The starting design was a 73-residue minibinder set against a sequence from the bifunctional enzyme CysN/CysC of Paraburkholderia ultramafica. All the structures and outcomes here came from computational prediction, and none was checked by experiment.

Target: MLREAAPEPAKKLEADLCWFDDTPLSTQRKYLLRQTTNTVIARIGAIKQVLDVHTLSHATDRHDLTMNDIGRVSLTLQKPIVADAYDSHPGTGAFVLIDEATHHTVAAGMIREFSA

Starting design: SRLDAIRRIYERYKEAVERGELSPEEFNRLVRAFLEEVQRELGEDMSPEEHIELARAAFALIELFRRLRARRQ

The two are predicted to dock like this:
């Protein structure tokens, strides 16, 4: 039997996040990404931009997101997940990030793109 | 319900955006005010589902604003 190509689960995502925690986003921390019943360890790779309609925020010299900030980020997952972009399937395209130590929900997000 | 509270607050802010004429800076402040009002209403123990709904509403305001800006071009 020929091995057919498996669907390629995503380990790298781009997502829009809304940040809810007092502690700013850190690219040095591991977070738990929870999507439906799946939980995987995630790291934030880069803040691509603060989601704004204003060119000052477009300058992209922000290195964190703080309480109630909204931004586009890249995420790298420890294990791949099977998910769809939010616009295609809101149920699987939405997730939360959780701080392992405090168990607080630190962000909610919408998957926008997958990357290799 | 608590999700209904998020939706009620969202509608007021949606109406403010639809009335238009916001600068990008004013819109950014409006979105933060929306988030703060919902957090104040629901308190510190929001569920993951409530956090997702709050984020969804905020992104809906952003998409609305982008659409209105595009219309002006």
């Amino acid at each position: 039997m020929l091995r057919e190509a498996a669907p390629e689960p995503a380990k790298k995502l781009e997502a829009d996040l809304c940040w809810f925690d007092d502690t700013p986003l850190s690219t040095q921390r591991k977070y738990l990404l929870r999507q439906t019943t799946n939980t995987v360890i995630a790291r934030i790779g880069a803040i691509k931009q603060v989601l704004d309609v204003h060119t000052l925020s477009h300058a992209t010299d922000r290195h964190d997101l703080t309480m109630n900030d909204i931004g586009r980020v890249s995420l790298t997952l420890q294990k791949p997940i099977v998910a769809d972009a939010y616009d295609s399937h809101p149920g699987t395209g939405a997730f939360v990030l959780i701080d392992e130590a405090t168990h607080h929900t630190v962000a909610a997000g919408m998957i926008r793109e997958f990357s290799a | 319900s608590r999700l209904d509270a998020i939706r009620r607050i969202y509608e007021r802010y949606k109406e403010a955006v639809e009335r238009g004429e916001l600068s990008p800076e004013e819109f950014n402040r409006l979105v933060r005010a929306f988030l703060e009002e919902v957090q104040r209403e629901l308190g510190e123990d929001m569920s993951p589902e409530e956090h997702i709904e709050l984020a969804r509403a905020a992104f809906a305001l952003i998409e609305l604003f982008r659409r209105l800006r595009a219309r002006r071009q």

The binder lay with its second and third helices against the target. On helix 2, P24 and F27 met the target's V53, R32 formed a salt bridge with target D69, L35 rested on target C18 and N68, and Q39 hydrogen-bonded to that same asparagine.

Helix 3 covered a largely nonpolar surface of strands and loops. Its H51 and L54 leaned on the target's F20, I52 on target A94, F95 and V96, and A55 on target A108. Farther along, the binder's F59 lay against the target's D16, L17, I70 and M110.

## E36D

The complex between the target and the E36D mutant was predicted to be less tight than the starting one. On helix 2, E36 had only grazed the target's N68, and the shorter aspartate hydrogen-bonded to it. But the binder's Q39 lost its own bond to N68, and its I52 slipped off target A94 and F95. The new bond apparently cost more than it brought, and the starting design remained the current lead.

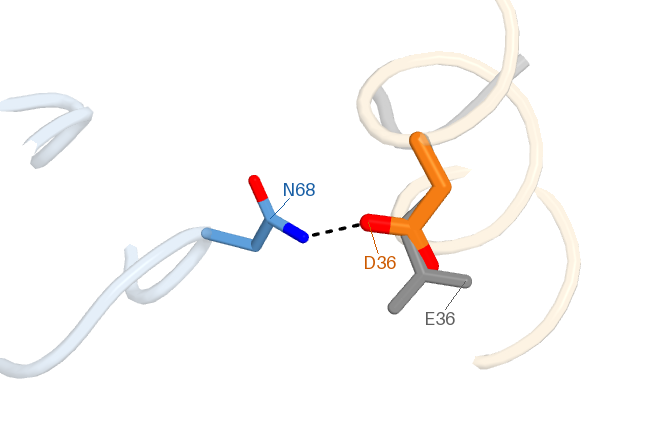
E36D beside target N68, with the old side chain in gray, the new one in orange and the target's residues in blue. Dashes in these pictures mark polar contacts in a single prediction; only those that persist from model to model count as bonds in the text.

## H51F

The H51F substitution enhanced predicted affinity for the target. The helix 3 phenylalanine touched the same target residues as the histidine, F20 and T105, while the binder's N28 gained a hydrogen bond to the backbone of target D52. A nonpolar ring is easier to take out of water than histidine, which may have made it a better partner for F20. This mutant became the current lead.

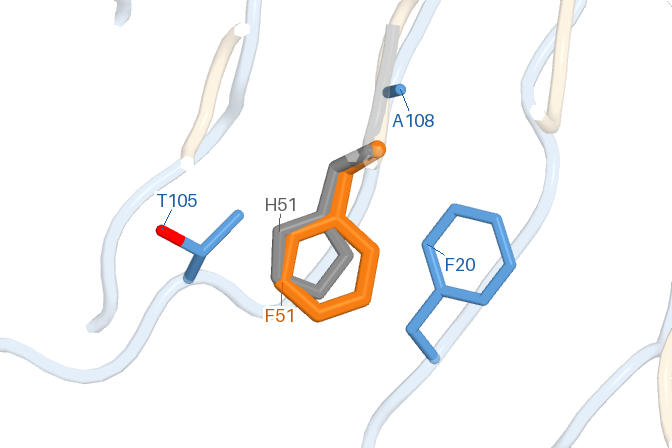
H51F with target F20, T105 and A108.

## Q39V+I62L

What Q39V+I62L did to modelled binding was weaken it greatly. Valine on helix 2 could not make the glutamine's hydrogen bond to target N68. On helix 3, leucine kept target L51 but traded I70 for V53. The whole binder shifted, and its N28 left target D52. Either mutation could have been responsible, and neither was kept.

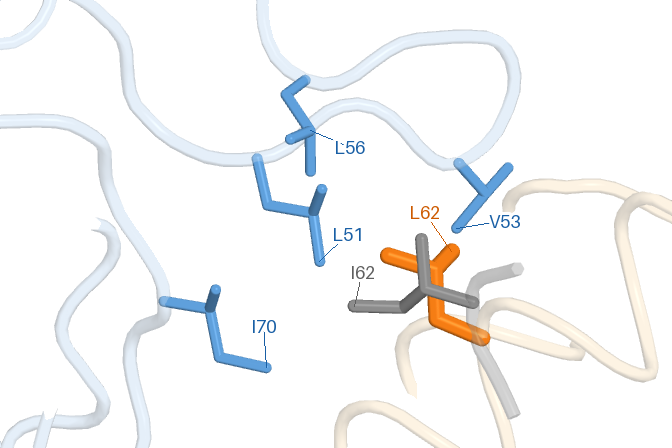
I62L with target L51, V53, L56 and I70.

## R56H+I62V

Engineered into the current lead, R56H+I62V preserved predicted binding. Both sites lay on helix 3. Histidine hydrogen-bonded to the target's Y86 and rested against it, as arginine had, while the smaller valine only brushed target L51 and I70. Unless the effects cancelled, neither the arginine nor the full bulk of isoleucine seemed essential. The lead stayed as it was.

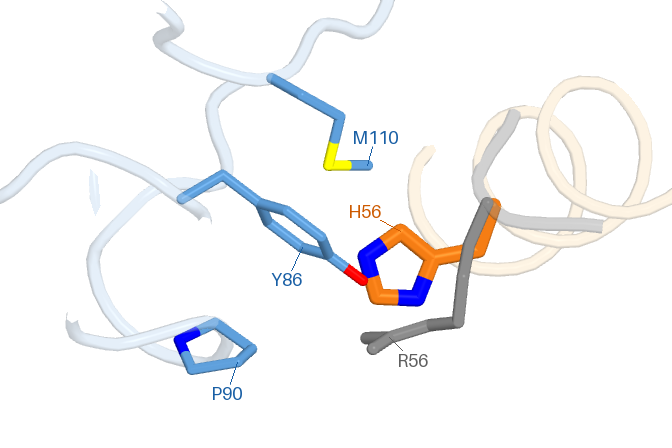
R56H with target Y86, P90 and M110.

## L35A+L54Y

The complex with the L35A+L54Y mutant was computed to be far weaker than that of the current lead. Alanine on helix 2 still touched target N68 but no longer reached C18. Tyrosine on helix 3 now reached that cysteine and kept target F20. Meanwhile, the binder's N28 and Q39 lost their hydrogen bonds to the target. The ring may have been a poor replacement for leucine over C18, though the two mutations could not be judged separately. Both were dropped.

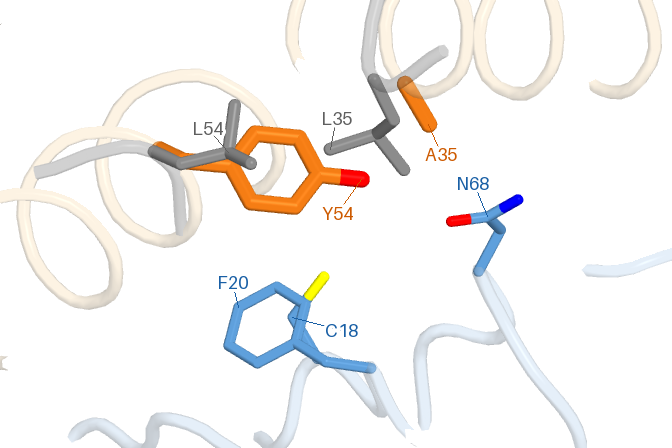
L35A+L54Y with target C18, F20 and N68.

## P48A+F59Y

The P48A+F59Y substitutions, both on helix 3, sharply reduced expected affinity. Alanine kept the proline's contact with target V96. Tyrosine, however, held only target M110, giving up D16, L17 and I70, and the binder's A55 came off target A108. This pointed to position 59, where a hydroxyl may have been hard to accommodate, but the tyrosine was not tried alone. The lead was unchanged.

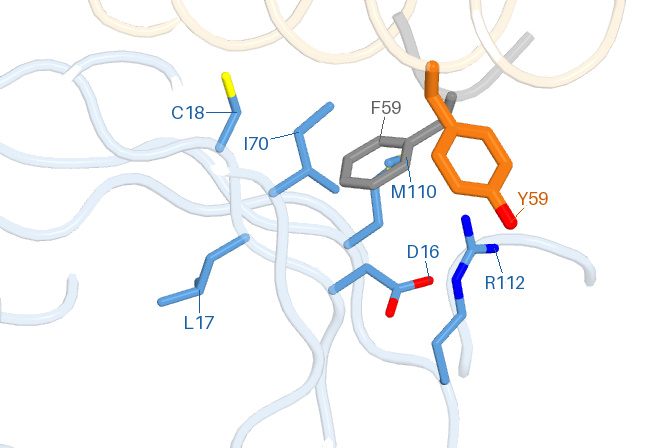
F59Y with target D16, L17, C18, I70, M110 and R112.

## N28D

What N28D did to predicted binding was leave it about as it was. The helix 2 asparagine had rested on target D52 and hydrogen-bonded to its backbone, whereas aspartate lay against target V53 instead. That hydrogen bond therefore seemed dispensable, making it a doubtful explanation for the earlier outcomes. The lead kept N28.

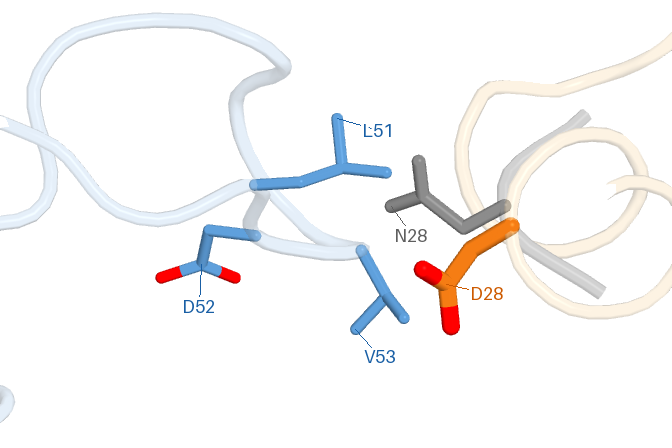
N28D with target L51, D52 and V53.

## F59K

Engineered into the current lead, F59K severely loosened predicted binding. The phenylalanine had bridged target D16, L17, I70 and M110, and with lysine the binder could no longer be placed reliably, so there were no new contacts to interpret. Even with an aspartate nearby, a flexible, charged side chain was probably a poor substitute for a flat, nonpolar ring. F59 stayed.

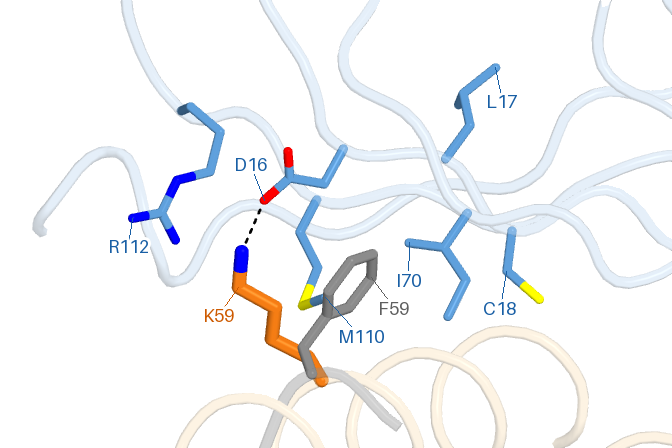
F59K with target D16, L17, C18, I70, M110 and R112.

## F51W

The F51W mutant was predicted to bind the target less tightly than the current lead. Tryptophan still met target F20 and T105, so its extra bulk found no new partner, and the binder's N28 lost its bond to the backbone of target D52. The contacts did not settle the cause, but the larger ring may have fitted less comfortably. Phenylalanine was retained.

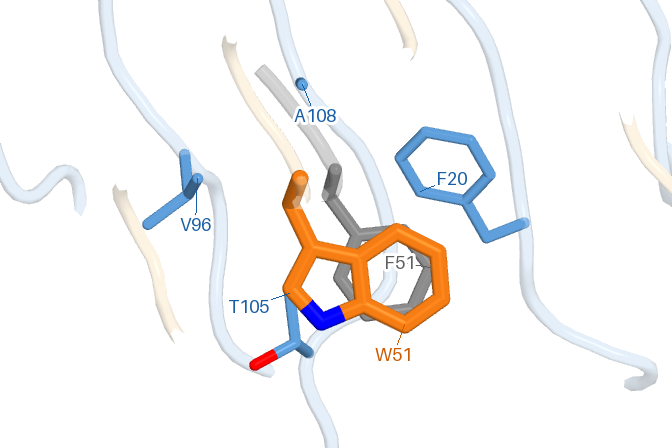
F51W with target F20, V96, T105 and A108.

## Q39K+F51Y

The Q39K+F51Y substitutions reduced computed affinity. Lysine maintained the hydrogen bond to target N68, and tyrosine stayed on target F20 and T105. Elsewhere, the binder's P24 and E25 picked up target H54 and its R69 reached target L56, while its N28 left target D52. A cost from the hydroxyl would fit the preference for phenylalanine over histidine and tryptophan, but the lysine might equally have been at fault. Neither was carried forward.

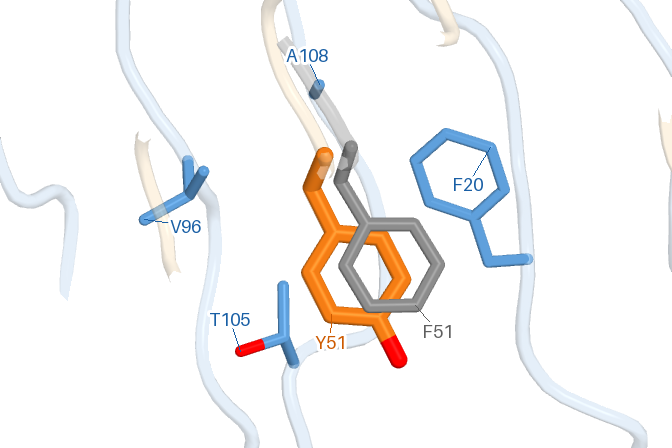
F51Y with target F20, V96, T105 and A108.

## P48D

What P48D did to modelled binding was strengthen it. Early in helix 3, aspartate kept the proline's contact with target V96 and added a salt bridge to target R34. That charge pair was the likely source of the gain, and aspartate also tends to suit the start of a helix. The current lead now carried P48D+H51F.

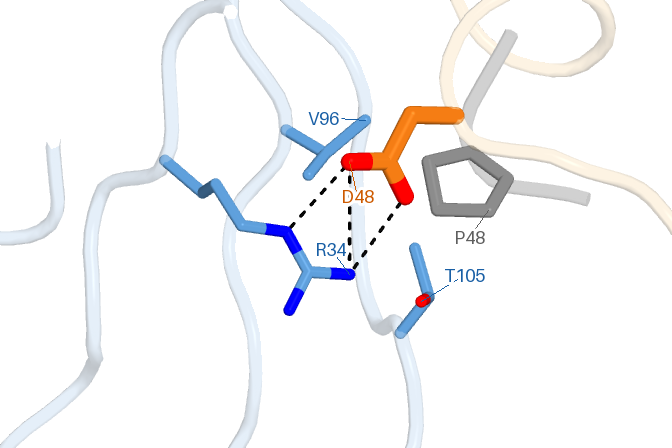
P48D with target R34, V96 and T105.

## E25R

Engineered into this new lead, E25R left predicted binding essentially intact. Glutamate and arginine alike only skimmed the target's V53 from helix 2. With so little contact, reversing the charge seemed to matter little, and the lead did not change.

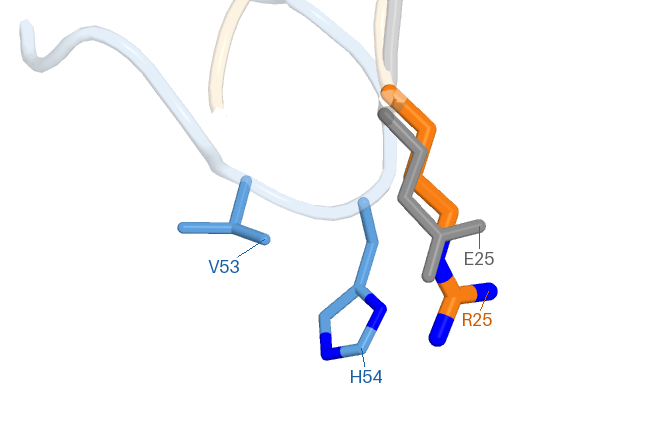
E25R with target V53 and H54.

## F65H

The complex with the F65H mutant was expected to be about as tight as that of the current lead. Late in helix 3, phenylalanine had leaned on target L56, while histidine found no lasting partner. This outlying contact apparently contributed little. The lead kept F65.

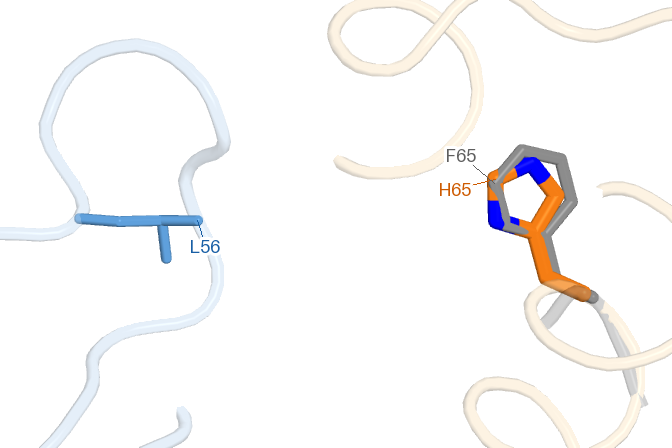
F65H with target L56.

## R66E

The R66E substitution was roughly neutral for predicted affinity. Neither side chain at this helix 3 position touched the target consistently, which probably explained the indifference to charge. The binder's R56 gained a contact with target M110, to no evident benefit, and the mutation was not adopted.

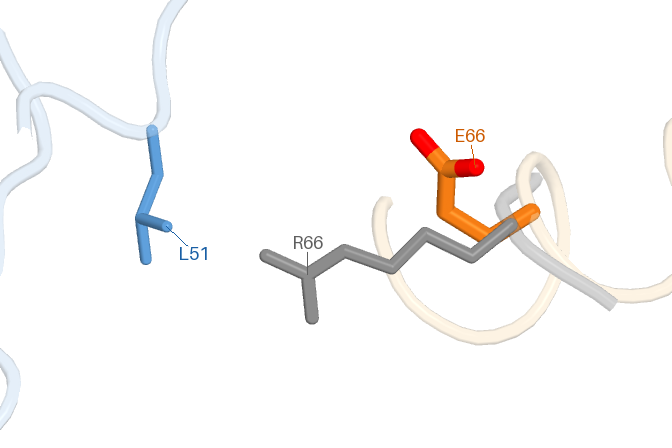
R66E with target L51.

## A55V

What A55V did to computed binding was weaken it. In the middle of helix 3, alanine had sat against target A108, and valine reached target C18 and F20 as well. The binder's Q39 also gained target F20, but its F59 lost target L17. The branched side chain may have crowded a close fit and disturbed the phenylalanine one turn along, so more contact did not mean a better design. Alanine stayed.

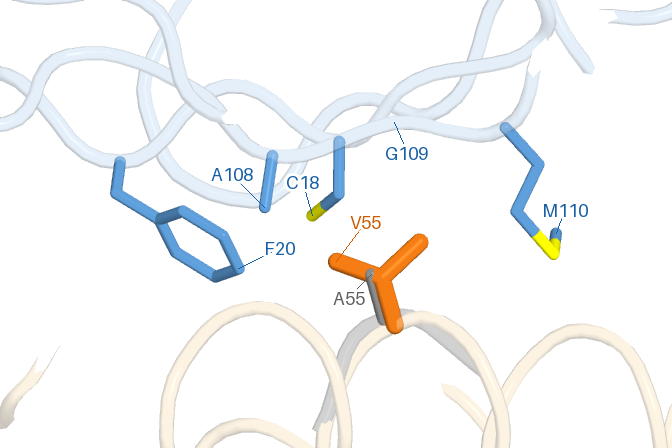
A55V with target C18, F20, A108, G109 and M110.

## P24D

Engineered into the current lead, P24D preserved expected binding. The proline near the start of helix 2 had touched target V53, but aspartate made no persistent contact, and the binder's N28 also let go of that valine. These contacts seemed to bear little load. The lead was unchanged.

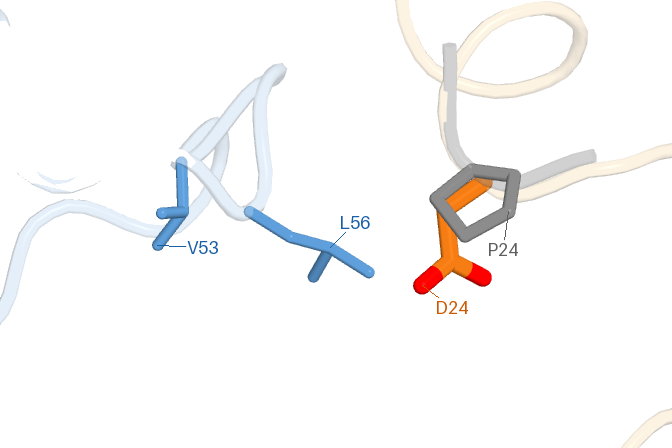
P24D with target V53 and L56.

## F65W

The F65W mutant was predicted to bind about as tightly as the current lead. Like histidine before it, tryptophan gave up the contact with target L56 and found no stable alternative. Position 65 again appeared tolerant, and phenylalanine remained.

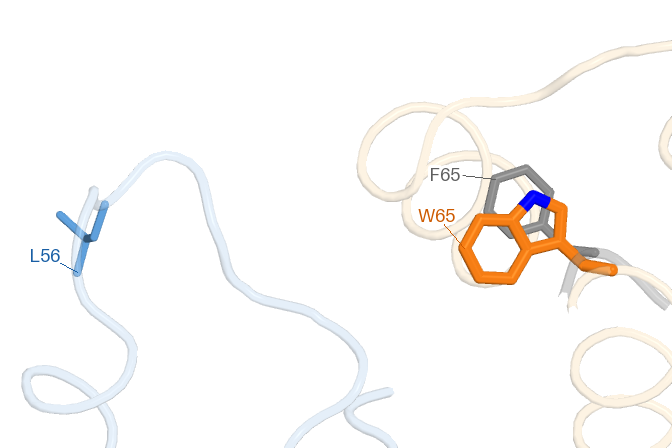
F65W with target L56.

## E25R+N28Y

The E25R+N28Y substitutions enhanced predicted affinity. On helix 2, arginine now settled against target V53, and tyrosine lay on target L51 and D52, where asparagine had touched D52 and V53. The binder's P24 reached target L56, and its R32 came against target N68 and hydrogen-bonded to its backbone.

Since E25R alone had been neutral, the tyrosine probably mattered, perhaps by covering the target's L51 with its ring. It was never tried without the arginine, though, so the gain may have needed both. The pair was carried forward.

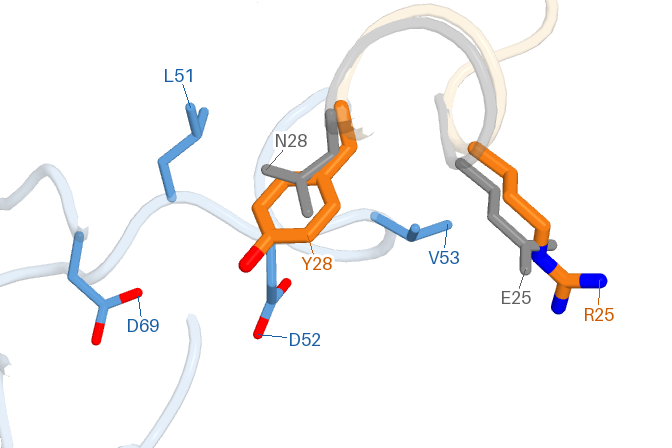
E25R+N28Y with target L51, D52, V53 and D69.

## What the target wanted

The best design overall carried E25R+N28Y+P48D+H51F. It had a confidently modelled interface and was predicted to bind far better than the starting design.

Final design: SRLDAIRRIYERYKEAVERGELSPREFYRLVRAFLEEVQRELGEDMSDEEFIELARAAFALIELFRRLRARRQ

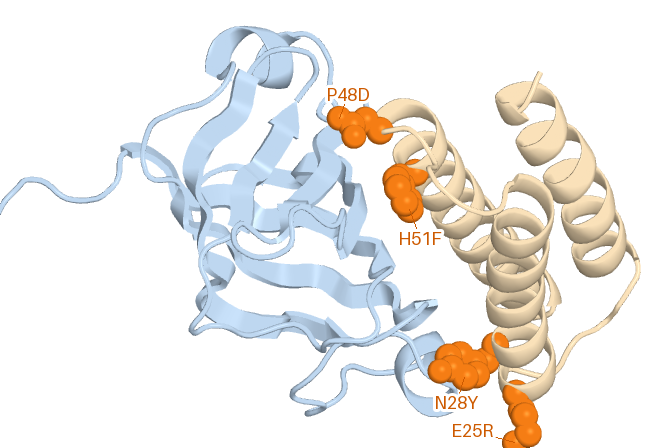
The whole final complex, with the target in pale blue, the binder in pale orange and the side chains that differ from the start as orange spheres.

On helix 3, the predictions favored nonpolar side chains of the right size: phenylalanine at 59 against target L17, I70 and M110, phenylalanine at 51 against target F20, and a small alanine at 55 over target A108. Beside these, they favored aspartate at 48, within reach of target R34.

On helix 2, they favored tyrosine at 28 together with arginine at 25, along the target's L51, D52 and V53. The binder's L35, Q39, L54 and I62 looked worth keeping, although they were changed only in pairs. Its R32 and I52 also formed part of the interface but were never varied. Binder positions 24, 65 and 66 tolerated the substitutions tried, as did 56 when paired with valine at 62.

The predictions argued against lysine and probably tyrosine at binder position 59, extra bulk at 51 or 55, and aspartate at 36. Above all, they favored keeping the central packing undisturbed, since new contacts did not pay when that packing suffered.